User: The target is protein adenylyltransferase, with this sequence: MTDTHTPSGTESTDTRSSELDRDNIDMIKSVVNPILKEHGVKRAGLFGSFVRDEAGEGSDVDLLVELDDDVSLLDIAHIKGELEEALGLKVDLVEYSAIDPRLRERILAEEVVIL

The starting minibinder is: PPFSPAEYAANEEFAAALNVAISWFRRFGPESIDLIERKFYRLRRKYREAGIPLSPELLRRYEEFLRELERNR

This is the structural model for those sequences.
């Protein structure tokens, strides 16, 4: 036996890891969506470490939101604060128009739409 | 004279908006500058029209951030 990386040795861990990621996304969605809907947000997605299966303790929740042009930084800060209070986690709330065009393709490719 | 409760709350809200913009700039770099400046122009106009002062410390933080944006333009 020259290969200790055989998938059979990690099958339970892989399955459990996938289930935890889906559970984390489902938990975030259940908390976030009612708040976003209350603020009139109709589209949102997760990106970053939570969708790449790289989240650790203290990881920020990276959240994309589609916002009307007249939504201010003040409004964005209010929504961010409500989300952080409800989740007990830091939230990086990002409007689609704030994304660097050079990063947009990568971020949108990993996005998991939740709303 | 000390700030009213409403003026304290408005200063806390402005500080939170500043933190959001700083986070966007740290993550997206110079490409975010024009968007950030446009949003702050609108926010500062709103505060000026309402007569809401910023504390000296918050004004210093804001002005330092604007200088940082200009250095990176």
């Amino acid at each position: 036996m020259t290969d200790t990386h055989t998938p059979s040795g990690t099958e339970s861990t892989d399955t459990r890891s996938s289930e935890l990621d889906r559970d984390n996304i489902d938990m975030i969605k259940s908390v976030v969506n009612p708040i976003l809907k209350e603020h009139g947000v109709k589209r949102a997605g997760l990106f970053g470490s939570f969708v790449r299966d790289e989240a650790g303790e203290g990881s920020d929740v990276d959240l994309l939101v589609e916002l009307d042009d007249d939504v201010s930084l003040l409004d964005i800060a209010h929504i961010k604060g409500e989300l952080e209070e409800a989740l007990g986690l830091k939230v990086d709330l990002v409007e689609y128009s704030a994304i660097d065009p050079r990063l947009r393709e990568r971020i949108l490719a990993e996005e998991v739409v939740i709303l | 004279p000390p700030f009213s409760p409403a003026e304290y709350a408005a200063n806390e809200e402005f500080a939170a908006a500043l933190n959001v913009a700083i986070s966007w700039f740290r993550r997206f770099g110079p490409e975010s500058i024009d968007l950030i400046e446009r949003k702050f122009y609108r926010l500062r106009r709103k505060y000026r029209e309402a007569g809401i002062p910023l504390s000296p410390e918050l004004l210093r933080r804001y002005e330092e951030f604007l200088r940082e944006l200009e250095r990176n333009r």

Expert: Every structure and binding outcome here is a prediction, with no measured affinity behind it.

User: What does E13->T do in the binder's first helix?

Expert: It is predicted to be very harmful. E13 lies against the target's L74 and H78 and hydrogen-bonds to H78, whereas the threonine variant has no reliably modelled position on the target. Threonine is shorter and branches close to the backbone, which may suit this helix poorly. The starting design remains the parent, the best design so far, on which the next step builds.

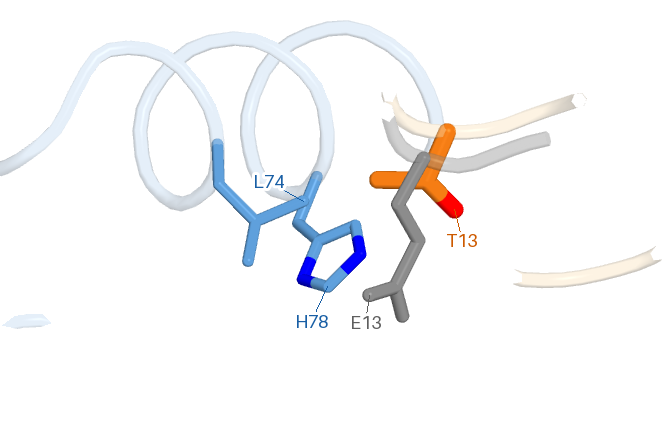
E13->T beside target L74 and H78, with the old side chain in gray, the new one in orange and target residues in blue. Here and below, any dashes link polar atoms that lie close in one sampled model; the discussion ignores those that don't recur across predictions.

User: What about E31->A, in the second helix?

Expert: This replacement is computed to be favorable. E31 touches the target's D100 and P101, placing its negative charge close to that of D100. Alanine keeps both contacts and presumably relieves the repulsion. Elsewhere, binder K39 gains contact with target I76, and binder R42 forms a salt bridge with target D69. This variant becomes the parent.

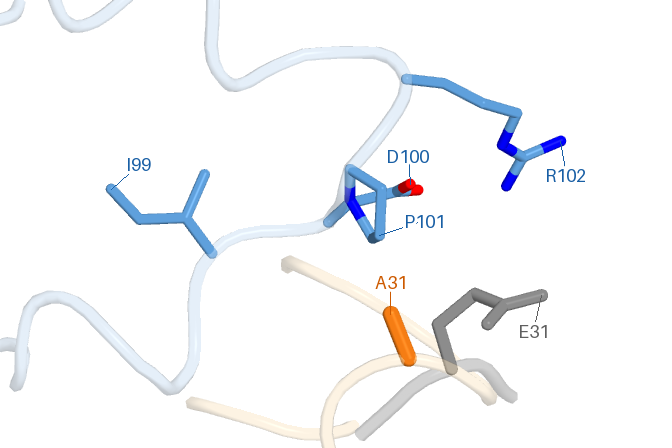
E31->A with target I99, D100, P101 and R102.

User: How does A17->K fare on that parent?

Expert: The prediction is strongly unfavorable. A17, in the first helix, rests against the target's L73, and with lysine there the binder finds no dependable placement. A long, charged side chain probably cannot fit where a methyl group meets a hydrophobic leucine. A17 stays.

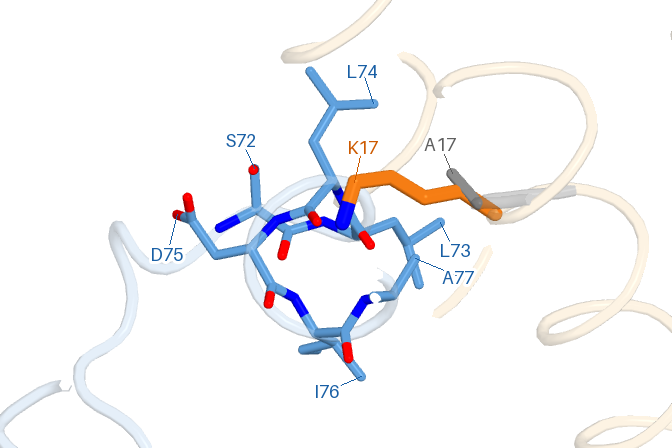
A17->K laid onto the parent's pose, near target L73, L74, I76 and A77.

User: And R27->P in the first helix?

Expert: Proline here is predicted to be very harmful. R27 lies against the target's F47 and forms salt bridges with its D62 and D92, while the variant yields no trustworthy complex. Proline cannot pair with those acids and lacks the backbone NH needed for helical hydrogen bonding, so both effects may contribute. The parent keeps R27.

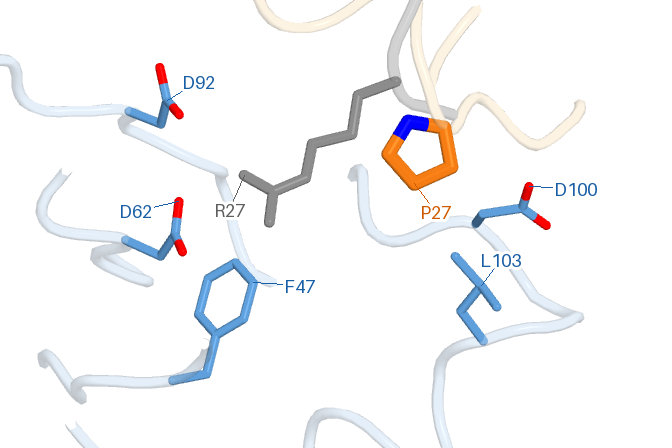
R27->P with target F47, D62 and D92.

User: What happens with E13->K?

Expert: This step is predicted to be helpful. In the parent, E13 touches and hydrogen-bonds to the target's H78, whereas K13 only grazes target L74, so the contacts do not explain the gain. One possibility is that lysine supports the helix while bringing a charge better matched to this generally acidic target. K13 is carried forward along with A31.

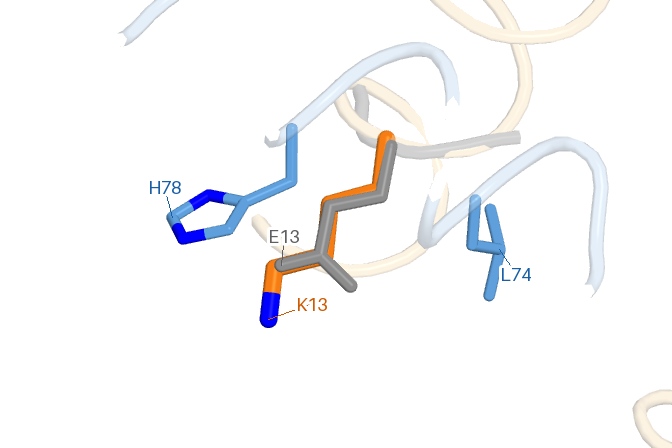
E13->K beside target L74 and H78.

User: What comes of F28->Y, in the first helix?

Expert: It is computed to be highly unfavorable. F28 nestles among the target's V94, A98, I99, D100 and I107, a mostly hydrophobic patch. Tyrosine still meets V94, I99 and D100 but loses A98 and I107. Its added hydroxyl may be hard to bury without a hydrogen-bonding partner, or may push the ring out of place. F28 is retained.

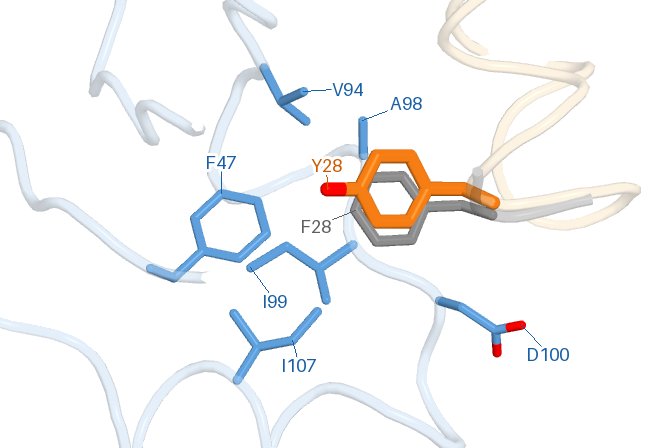
F28->Y among target V94, A98, I99, D100 and I107.

User: How does K13->T compare with the parent?

Expert: Threonine is again predicted to be very harmful. It makes fuller contact with the target's L74 than the glancing touch of K13, so lost packing is no explanation. Since threonine does much worse than both glutamate and lysine, its weaker preference for helices is a plausible cause. The parent keeps K13.

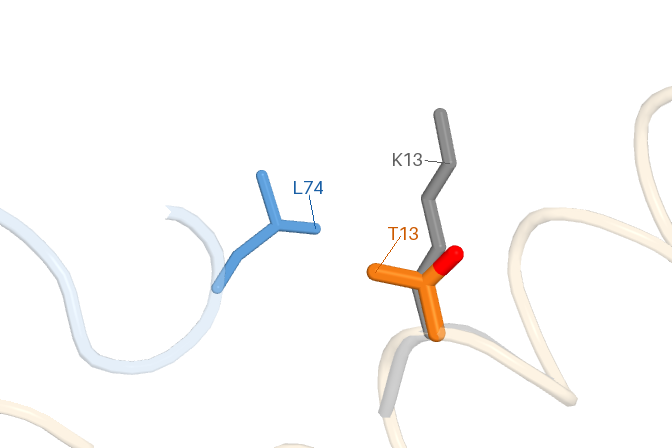
K13->T next to target L74.

User: What is the effect of R27->V?

Expert: The computed effect is strongly unfavorable. Valine preserves the contact with the target's F47 but gives up the salt bridges to its D62 and D92, and binder F28 also loses touch with target D100. This suggests that hydrophobic contact alone is insufficient here, and that arginine's reach and positive charge matter. R27 stays.

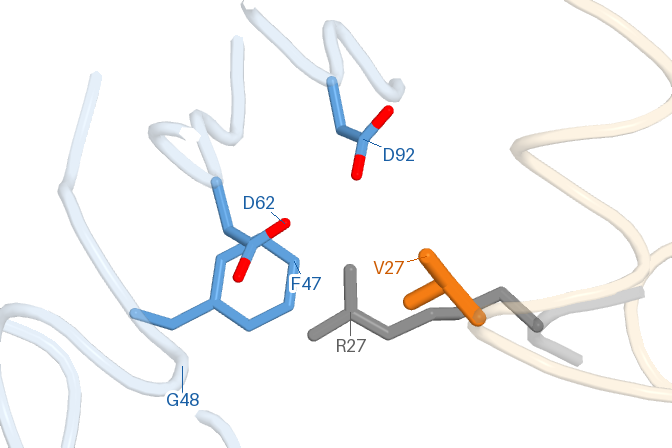
R27->V with target F47, G48, D62 and D92.

User: And A31->V in the second helix?

Expert: That replacement is predicted to be harmful. In the current parent, A31 touches the target's D100, and valine reaches target P101 as well. The added contact brings no net benefit, perhaps because a branched side chain crowds this target loop or sits less comfortably in the binder's helix. Alanine is kept.

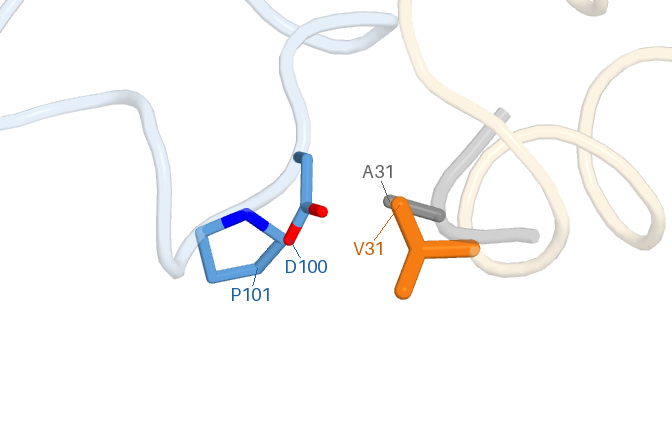
A31->V beside target D100 and P101.

User: What does F28->H do?

Expert: Histidine is computed to be very unfavorable. Phenylalanine's contacts with the target's V94, A98, I99, D100 and I107 give way to a complex too uncertain to interpret. Histidine is aromatic too, but smaller and much more polar, which likely makes it a poor partner for this greasy patch. The parent is unchanged.

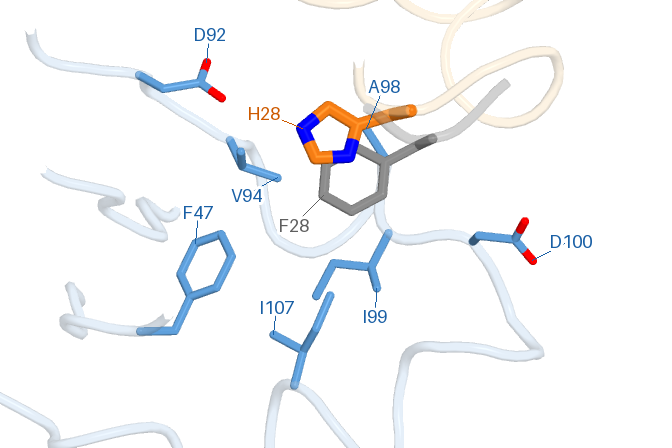
F28->H among target F47, V94, A98, I99, D100 and I107.

User: How about F28->L?

Expert: This too is predicted to be very harmful. Leucine holds on to the target's V94, A98 and I99 but no longer reaches its D100 or I107, and binder V20 loses contact with target K80. Taken with tyrosine and histidine, the result suggests that the site needs phenylalanine's size and flat shape as well as its nonpolar character. F28 remains.

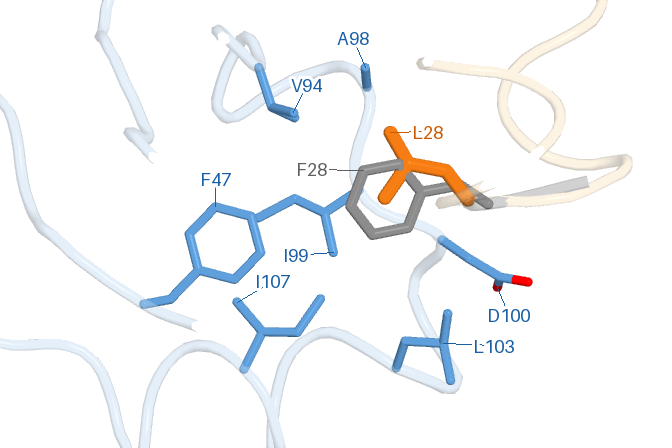
F28->L among target V94, A98, I99, D100, L103 and I107.

User: What follows from A21->R, in the first helix?

Expert: A strongly unfavorable result is computed. A21 only brushes the target's L73, yet with arginine there is no convincing bound arrangement. A light contact does not necessarily mean spare room: as at binder position 17, a small residue may be what lets the helix approach the target closely. A21 is kept.

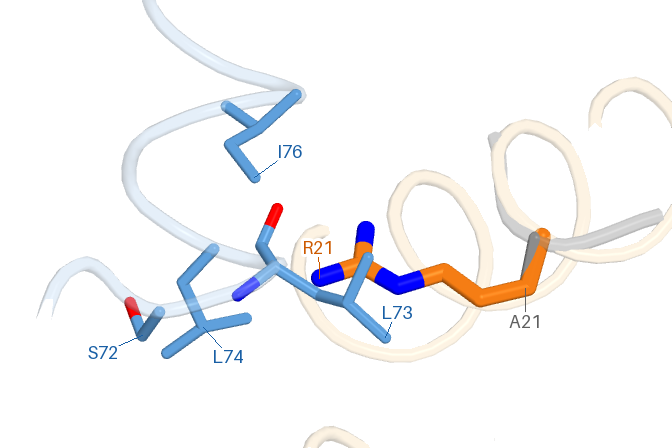
A21->R laid onto the parent's pose, near target S72, L73, L74 and I76.

User: What about R42->H in the second helix?

Expert: It is predicted to be harmless, leaving the design about level with the parent. R42 forms a salt bridge with the target's D69 and hydrogen-bonds to its backbone, while histidine makes no consistent target contact. Those polar interactions seem to add little, possibly because water competes for them. With no clear gain, the parent keeps R42.

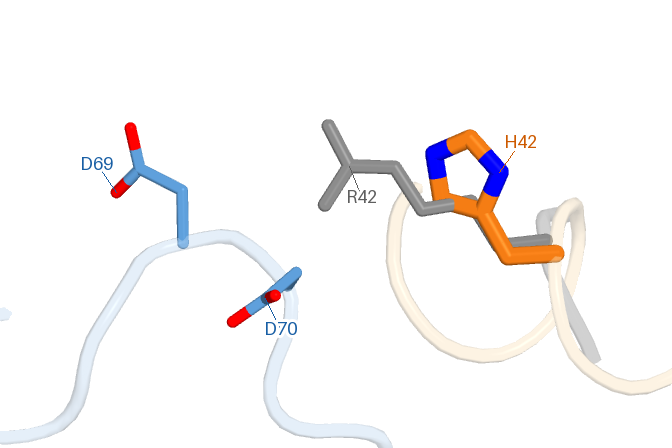
R42->H beside target D69 and D70.

User: How does L35->F turn out, in the same helix?

Expert: The step is computed to be highly unfavorable. L35 rests on the target's A98, and phenylalanine extends that contact to target E95 and S97. However, binder F28 loses target A98 and D100, and binder S23 loses a hydrogen bond to target D92. The larger ring appears to make its own contacts at the expense of the first helix. L35 stays.

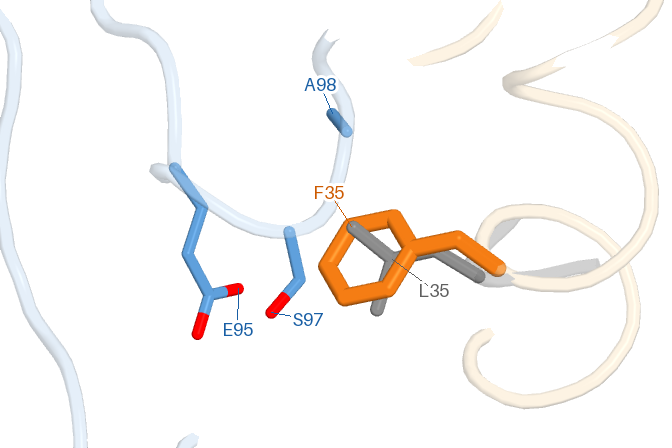
L35->F with target E95, S97 and A98.

User: What does R27->P do now that the parent carries K13?

Expert: Once more it is predicted to be very harmful. Arginine's contact with target F47 and salt bridges to target D62 and D92 are removed, and the binder cannot be placed with any certainty. K13 apparently does not compensate for the missing arginine or the likely strain on the helix. R27 is retained.

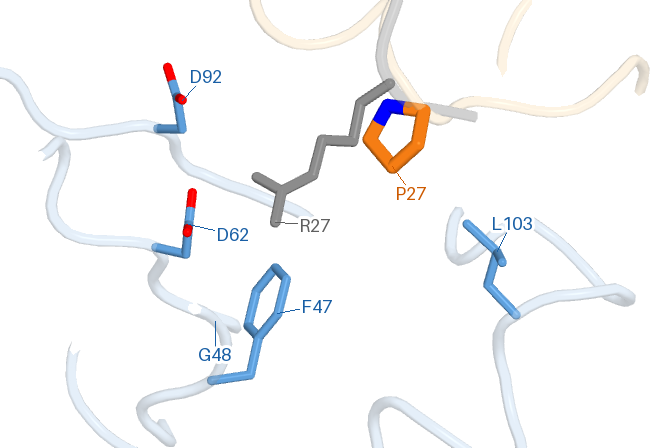
R27->P with target F47, G48, D62, D92 and L103.

User: And V20->D in the first helix?

Expert: Aspartate there is computed to be very unfavorable. V20 sits against the target's A77 and K80, and the variant has no well-defined binding mode. Although aspartate could in principle pair with that lysine, the nearby target surface is largely hydrophobic, and burying a charge against it probably costs too much. The parent keeps V20.

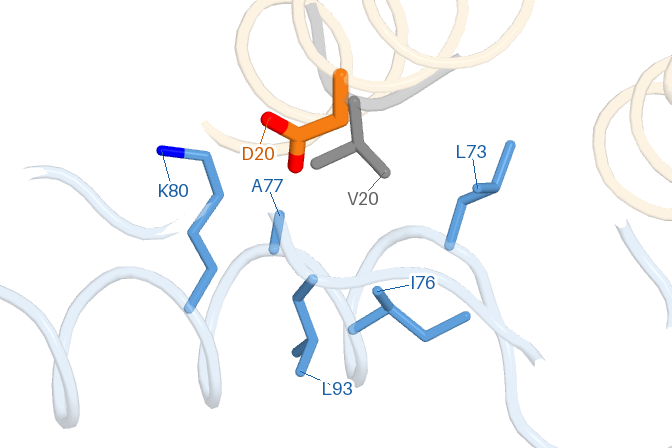
V20->D laid onto the parent's pose, near target L73, I76, A77, K80 and L93.

User: What happens with S32->P in the second helix?

Expert: This replacement is predicted to be helpful. S32 hardly reaches the target's A98, whereas proline settles against it. Binder A17 also gains contact with target L74, though binder S23 loses its hydrogen bond to target D92. Position 32 lies near the start of its helix, where proline is often well tolerated, so the ring may steady the backbone while adding nonpolar contact. P32 joins K13 and A31 in the parent.

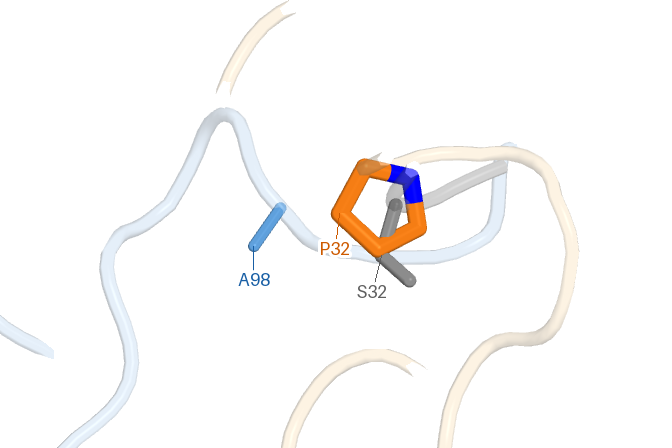
S32->P next to target A98.

User: How does F40->M fare?

Expert: It is computed to be roughly neutral. F40, in the second helix, leans on the target's L73, and methionine does the same. A flexible hydrophobic side chain seems able to stand in for the ring here. Since it offers no clear advantage, F40 stays.

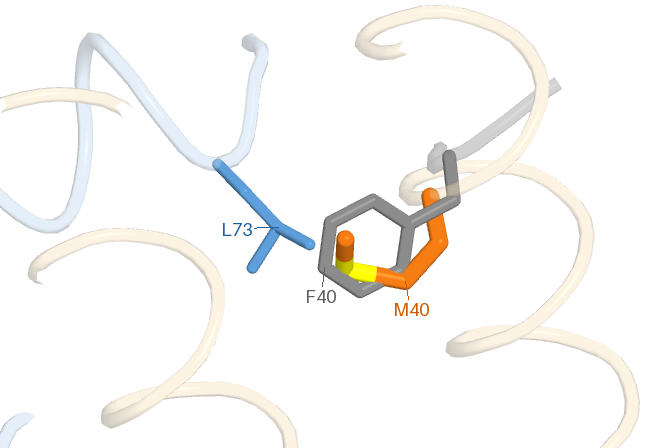
F40->M next to target L73.

User: What about P32->R?

Expert: Arginine is predicted to be very harmful here. Like proline it touches the target's A98, and it adds a hydrogen bond to the backbone of target S97. Binder S23 regains its hydrogen bond to target D92, while binder R42 loses its salt bridge to target D69. These contacts do not readily explain the drop, as that bridge seemed dispensable in R42->H. Lost rigidity or added bulk may be responsible. P32 is kept.

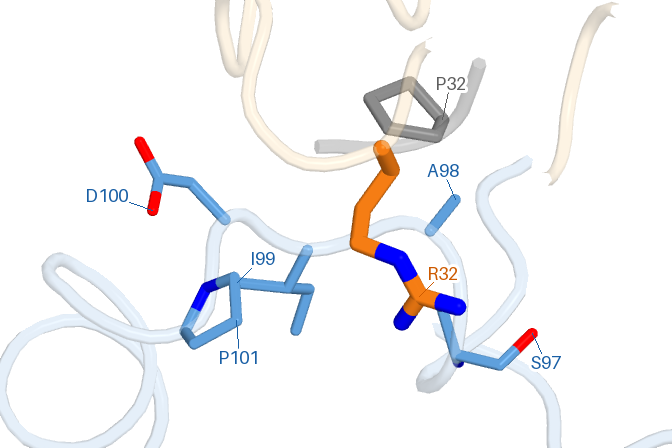
P32->R with target S97, A98, I99, D100 and P101.

User: Which design is best overall?

Expert: It is the one carrying E13->K, E31->A and S32->P. Together these replacements are computed to be highly favorable relative to the start, and the interface is predicted with confidence.

Its sequence is: PPFSPAEYAANEKFAAALNVAISWFRRFGPAPIDLIERKFYRLRRKYREAGIPLSPELLRRYEEFLRELERNR

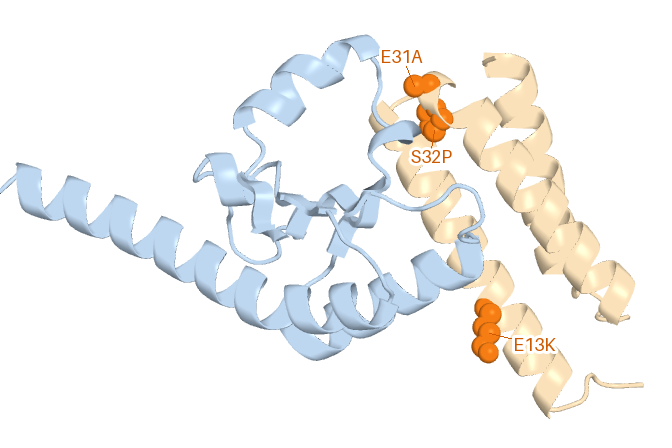
The whole final complex, with the target in pale blue, the binder in pale orange and the side chains that differ from the start as orange spheres.

User: What does this target want from a binder?

Expert: The predictions favor a closely fitted hydrophobic face with a well-placed positive charge beside it. On the binder's first helix, that means arginine at 27 to pair with target D62 and D92, and phenylalanine at 28 to fill the patch around target V94, A98, I99 and I107. Nonpolar V20 and small A17 and A21 suit the target helix bearing L73 and A77. Binder W24 spans target L73, I76, V94 and A98 and hydrogen-bonds to the backbone of target L93, although no step tests it.

On the binder's second helix, the predictions favor a small, uncharged residue at 31 beside target D100, with proline at 32 and leucine at 35 against target A98. Binder position 40 accepts phenylalanine or methionine, and 42 accepts arginine or histidine. Binder K39, also untested, pairs with target E95. Back in the first helix, lysine is preferred at 13 despite making little contact.

The replacements to avoid, by these predictions, are those that put an acid at binder position 20 or 31, a long charged side chain at 17, 21 or 32, threonine at 13, proline or valine at 27, or extra bulk at 31 or 35. At 28, even close relatives of phenylalanine are computed to be strongly unfavorable.